# Designing a minibinder for RimM, swap by swap

The target is ribosome maturation factor RimM.

Target sequence: MPGPQEAEWTPIGRIVGVFGLQGGLKVEPLTNFATRFEVGARLFLGGKEHRIHKVHWHGQQVRIHIDGVETVEAAEVLRGQMLNVPAADKPKLAKDEFRVVDLIGCEVITADGQSLGALEDVVASPAQDLLKVGEILIPMSKTFVKKIDLDNRTITVELIPGMLNEEDAIVS

Starting binder: SVEELVARIMADVGAFSREELRQILARFEREFDRAEREDPALVDRLFDGMSAIRQYLNRRYGDPLGLNQ

Every structure and binding outcome here is computed, and none is measured.

## The binder's tail and helices

Problem: Does D63E+L65W make this a better or a worse binder?

Solution: A worse one, by prediction. Both swaps sit in the binder's tail loop, where position 63 has no lasting contact either way. Leu65 grazes target Trp57, while the bulkier Trp65 grazes target Glu97. Such faint contacts don't explain the loss.

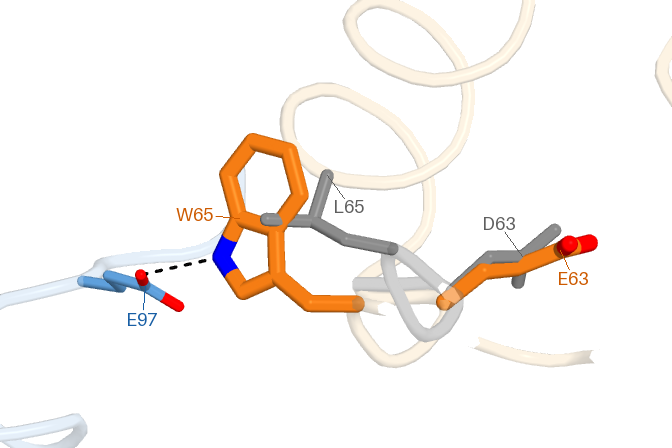
D63E+L65W near target Glu97, with old side chains in gray, new ones in orange and target residues in blue. Here and below, any dashes link polar atoms that lie close in one sampled model; a bond that most other predictions lack is treated as absent in the text.

Problem: Does E36V+P40I+R60T enhance binding?

Solution: No, predicted binding falls sharply, and the binder has no reliable placement. In the starting binder, Glu36 on helix 2 forms a salt bridge with target Lys26. On helix 3, Pro40 rests against target Gly20 and Leu21, and Arg60 has no steady partner. Losing the charge pair or proline's compact fit could be responsible.

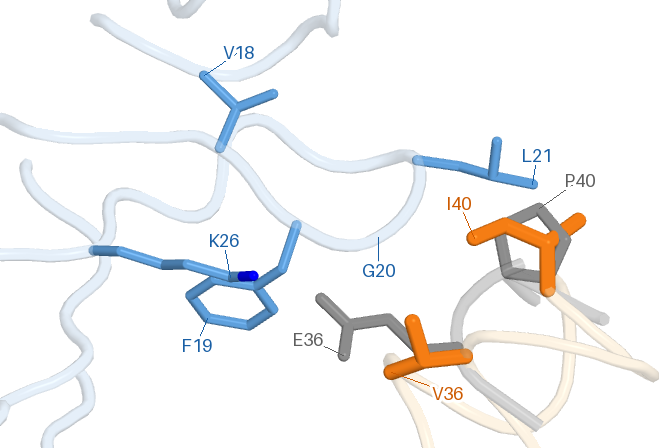
E36V+P40I beside target Phe19, Gly20, Leu21 and Lys26.

Problem: Does R54L+Q55R hold the target more tightly?

Solution: Seemingly not; the modelled grip loosens greatly, and its position becomes uncertain. On the starting binder's helix 3, Arg54 lies against target His56 and Gln55 against target Val39. A long, charged arginine may suit that valine poorly, though neither swap is tested alone.

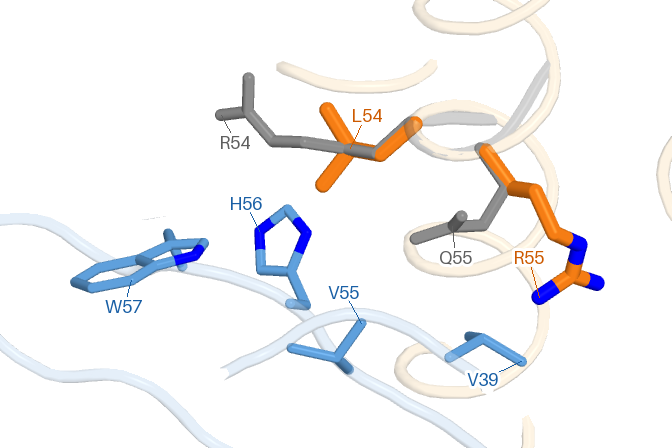
R54L+Q55R overlaid on the earlier pose, near target Val39 and His56.

Problem: Is the binder better or worse with L25Y+D63Q?

Solution: Much worse, in a prediction that yields no trustworthy arrangement. Binder Leu25, on helix 2, originally brushes target His56, while the tail's Asp63 has no stable contact. Tyrosine's larger ring might crowd the area around that histidine.

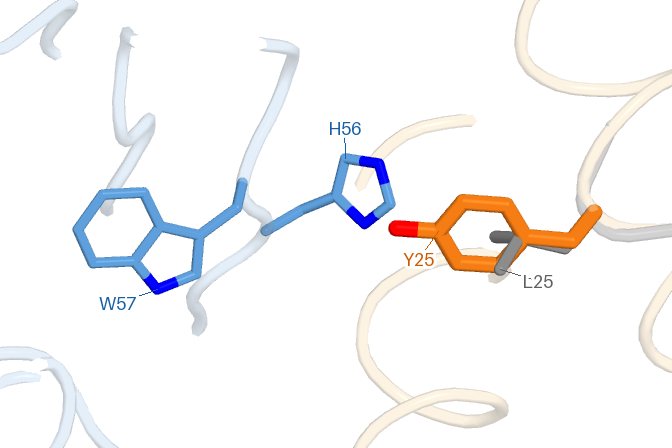
L25Y overlaid on the earlier pose, near target His56 and Trp57.

Problem: Does V43T+R54F strengthen binding?

Solution: No, predicted binding stays about the same. On binder helix 3, Thr43 skims target Phe19 and Gly20, as the similarly shaped valine does. Binder Phe54 keeps arginine's contact with target His56 and adds Trp57, but the extra aromatic contact brings this pair no net gain.

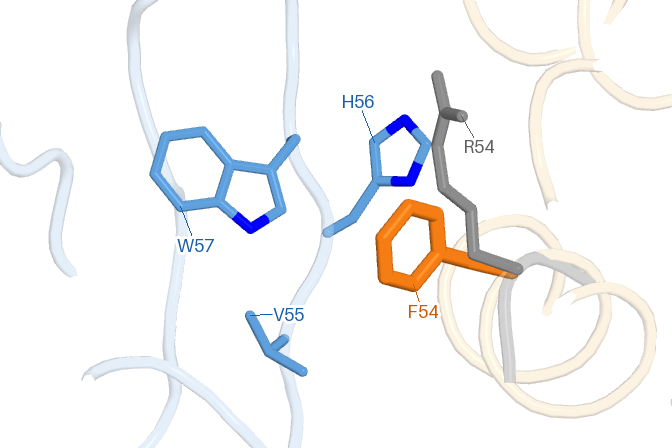
R54F beside target Val55, His56 and Trp57.

Problem: Does R18H+D44H+G62W tighten the grip?

Solution: Seemingly not; the computed grip is far looser, with no dependable pose. Binder Arg18 on helix 2 and Gly62 in the tail start without steady contacts. Asp44, on helix 3, nestles against target Gly20 and Gln22 and hydrogen-bonds to the backbone of Leu21 and Gln22. A small carboxylate suits backbone NH groups, making its replacement the likeliest cause.

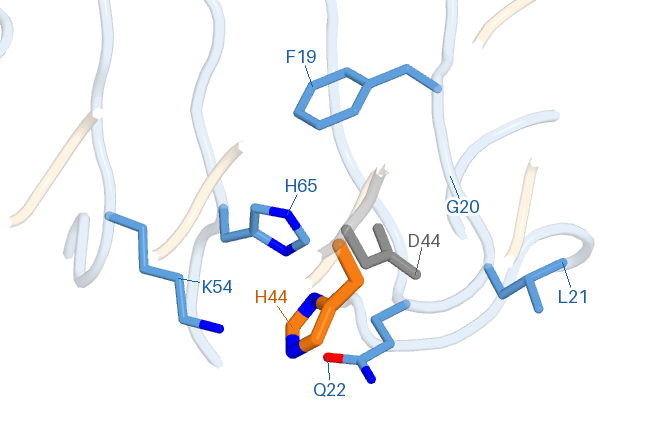
D44H overlaid on the earlier pose, near target Gly20, Leu21 and Gln22.

## Across the target's strands and nearby loops

Problem: Does S51H+N58K+N68R make a better or a worse binder?

Solution: A better one, as modelled. On binder helix 3, His51 keeps serine's hydrogen bond to the backbone of target Val55 and also leans on target Lys54. Binder Lys58 forms a salt bridge with target Glu38, where asparagine has no steady partner. Tail position 68 stays unengaged. Either new contact may help, and all three swaps carry forward as the best design so far.

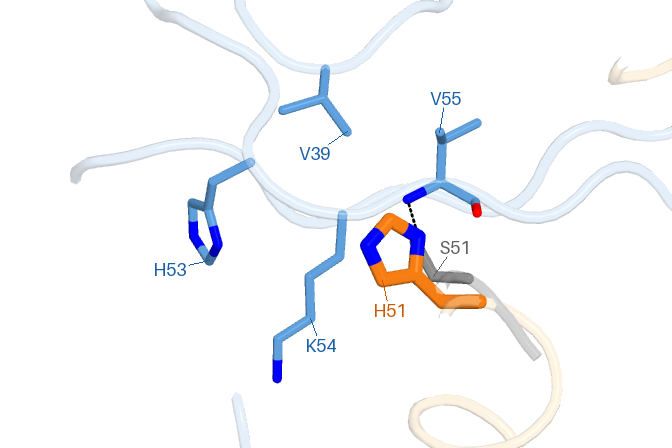
S51H beside target Val39, His53, Lys54 and Val55.

Problem: Does adding F32L+A35V+R68D enhance binding?

Solution: No, it greatly reduces predicted binding. Binder Phe32, on helix 2, sits against target Phe19 and Arg63; leucine keeps Arg63 but trades Phe19 for His58. Binder positions 35 and 68 remain unengaged. Binder Glu36 gains a salt bridge to target Arg63, and binder Arg54 a hydrogen bond to target His56, but the lost aromatic pairing may matter more.

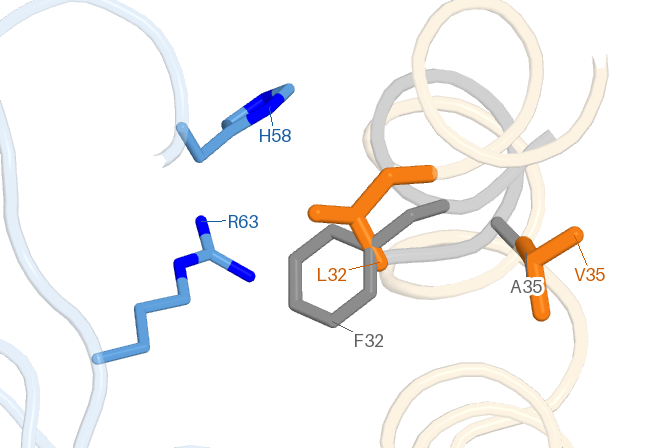
F32L+A35V near target His58 and Arg63.

Problem: Does E29S+D44H+R68K hold on more tightly?

Solution: Seemingly not; the predicted hold is far weaker, and no convincing complex emerges. In the best design so far, Glu29 on helix 2 hydrogen-bonds to target His56 and touches His58, a reach serine probably lacks. Binder Arg68 has no steady contact to lose. Binder Asp44, bonded to the backbone of target Leu21, is replaced again and remains a suspect.

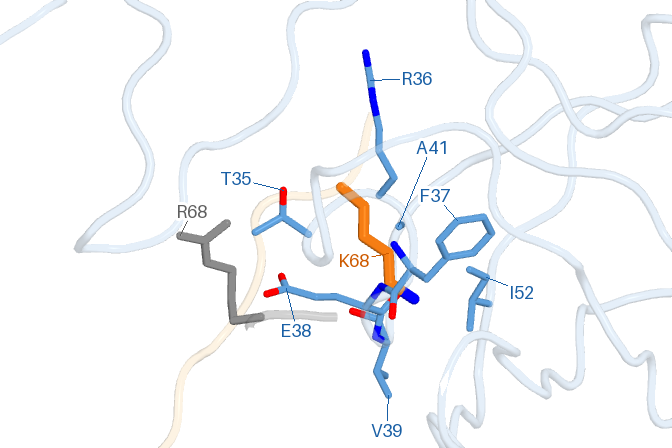
R68K overlaid on the earlier pose, near target Thr35, Arg36 and Glu38.

Problem: Is P40K+K58R better or worse?

Solution: Neither; predicted binding stays comparable, and the swaps are left behind. Binder Lys40 meets target Gly20 and Leu21 as proline does, so those contacts don't require proline. Binder Arg58 keeps the salt bridge to target Glu38 and adds one to Glu97, suggesting that either positive side chain serves.

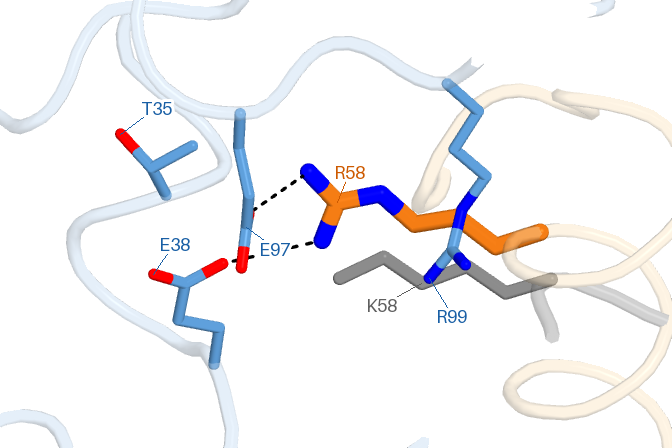
K58R beside target Glu38 and Glu97.

Problem: Does E36R+L67Y improve binding?

Solution: No, computed binding drops steeply. Reversing the charge of binder Glu36 removes its salt bridge to target Lys26, a plausible cause. In the tail, Leu67 contacts target Asn32, Ala34 and Trp57; tyrosine exchanges Trp57 for Phe33 and Glu97. Neither this nor a new salt bridge from binder Asp33 to target Arg63 rescues the variant.

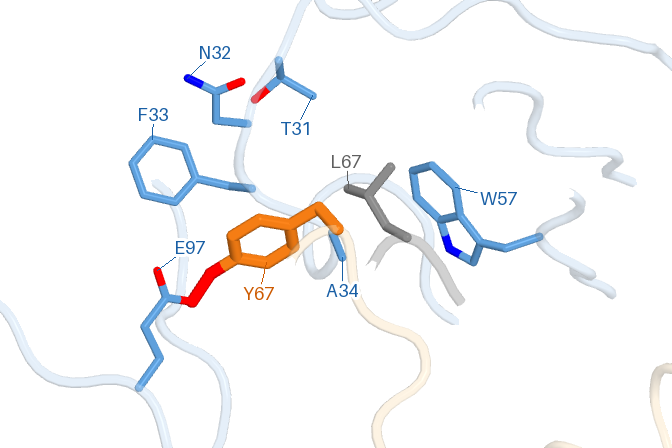
L67Y among target Asn32, Phe33, Ala34, Trp57 and Glu97.

## Helix 3 and the tail beyond it

Problem: Does R54S+L65Y grip the target more tightly?

Solution: Seemingly yes, by prediction, and both swaps join the best design so far. Binder Ser54 only brushes target Val55 and His56, where arginine rests against His56. Binder Tyr65 loses leucine's light touch on target Glu38 and Trp57. Meanwhile, binder Glu29 gains a hydrogen bond to target His58. A smaller side chain may let the helices settle, but the contacts don't fully explain this step.

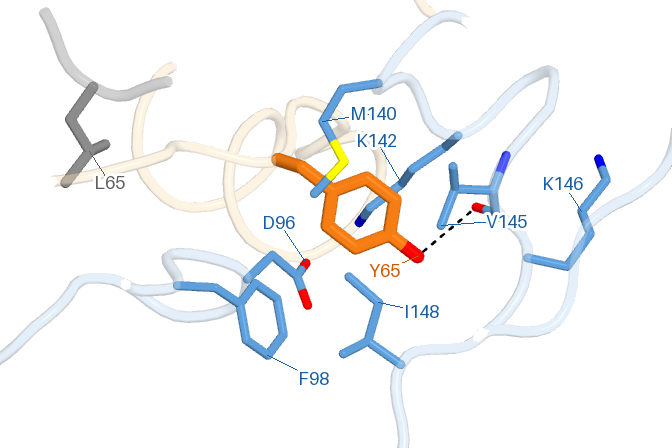
L65Y with target Asp96, Phe98, Met140 and Lys142.

Problem: Does D44S+K58Q+D63N leave the binder better or worse?

Solution: Worse, as predicted. Binder Ser44 keeps the hydrogen bond to target Leu21's backbone but loses the fit against Gly20 and Gln22. The binder's neutral Gln58 gives up the salt bridge to target Glu38, and its Asn63 newly grazes target Asp129 and Met140. The losses appear to outweigh new contacts from binder Val43, Ser54 and Leu67 to target Gly20, His56 and Val100, respectively.

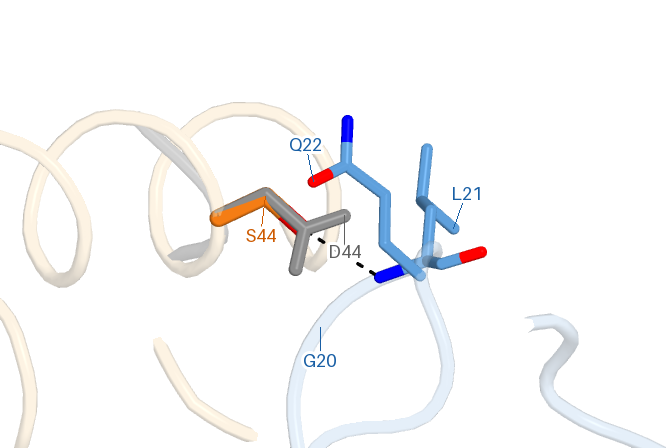
D44S beside target Gly20, Leu21 and Gln22.

Problem: Does M50L+D63A enhance binding?

Solution: Yes, predicted binding improves, and both swaps stay. On binder helix 3, Leu50 presses against target His56 as methionine does. In the tail, Ala63 lightly touches target Asp96, where aspartate has no steady contact, and the binder shifts position. Leucine's lower flexibility or one less negative charge near an acidic residue could help; this step can't separate them.

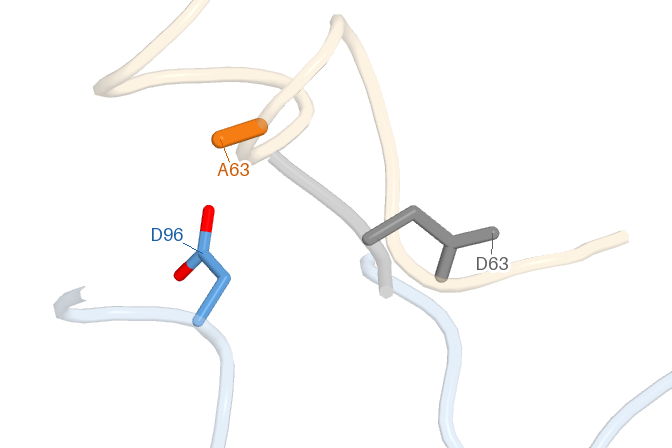
D63A near target Asp96.

Problem: Does L50I+Y61R+R68K give a tighter hold?

Solution: Seemingly not; the modelled hold weakens greatly, and the binder moves again. Its Ile50 still meets target His56, while its Arg61 loses tyrosine's faint contact with target Lys142. Binder Arg68 only grazes target Ala127, whereas Lys68 forms a salt bridge with target Glu97 and hydrogen bonds to the backbone of Asn32, Phe98 and Val100. Binder Val43, Ser54 and Tyr65 also gain contacts. These gains don't explain the loss, though beta-branched isoleucine may suit the helix less well than leucine.

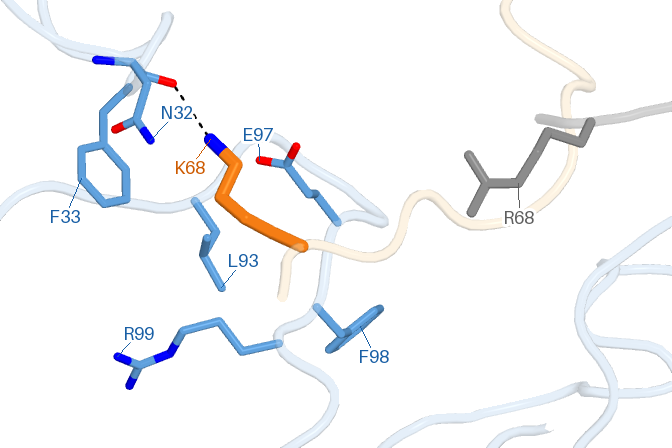
R68K among target Asn32, Glu97 and Phe98.

## The whole interface

The overall best design carries M50L+S51H+R54S+N58K+D63A+L65Y+N68R and is predicted to bind far better than the start.

Final binder: SVEELVARIMADVGAFSREELRQILARFEREFDRAEREDPALVDRLFDGLHAISQYLKRRYGAPYGLRQ

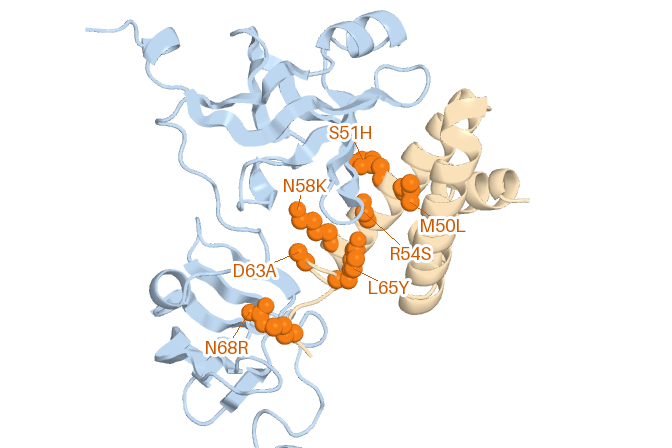
The final complex, with the target pale blue, the binder pale orange and side chains that differ from the start as orange spheres.

The predictions favor a nonpolar center on binder helices 2 and 3. Binder Phe32 meets target Phe19 and Arg63, and binder Leu25 and Leu50 lie against target His56. Binder Phe47, never swapped, spans target Phe19, Lys54, Val55, His56, Arg63 and His65.

Around that center, they favor matched polar groups. The binder's acidic Glu29, Glu36 and Asp48 face the target's His56 and His58 pair, Lys26 and Lys54, respectively, while a positive side chain at binder position 58 faces target Glu38. Binder Asp44 and His51 hydrogen-bond to the target backbone at Leu21 and Val55, and a small serine suffices at binder position 54.

They disfavor variants that remove the binder's acids at 29, 36 or 44, lose the ring at 32, or put tyrosine at 25 or arginine at 55, although each of these swaps comes with others. Extra tail contacts alone are a poor guide to stronger predicted binding.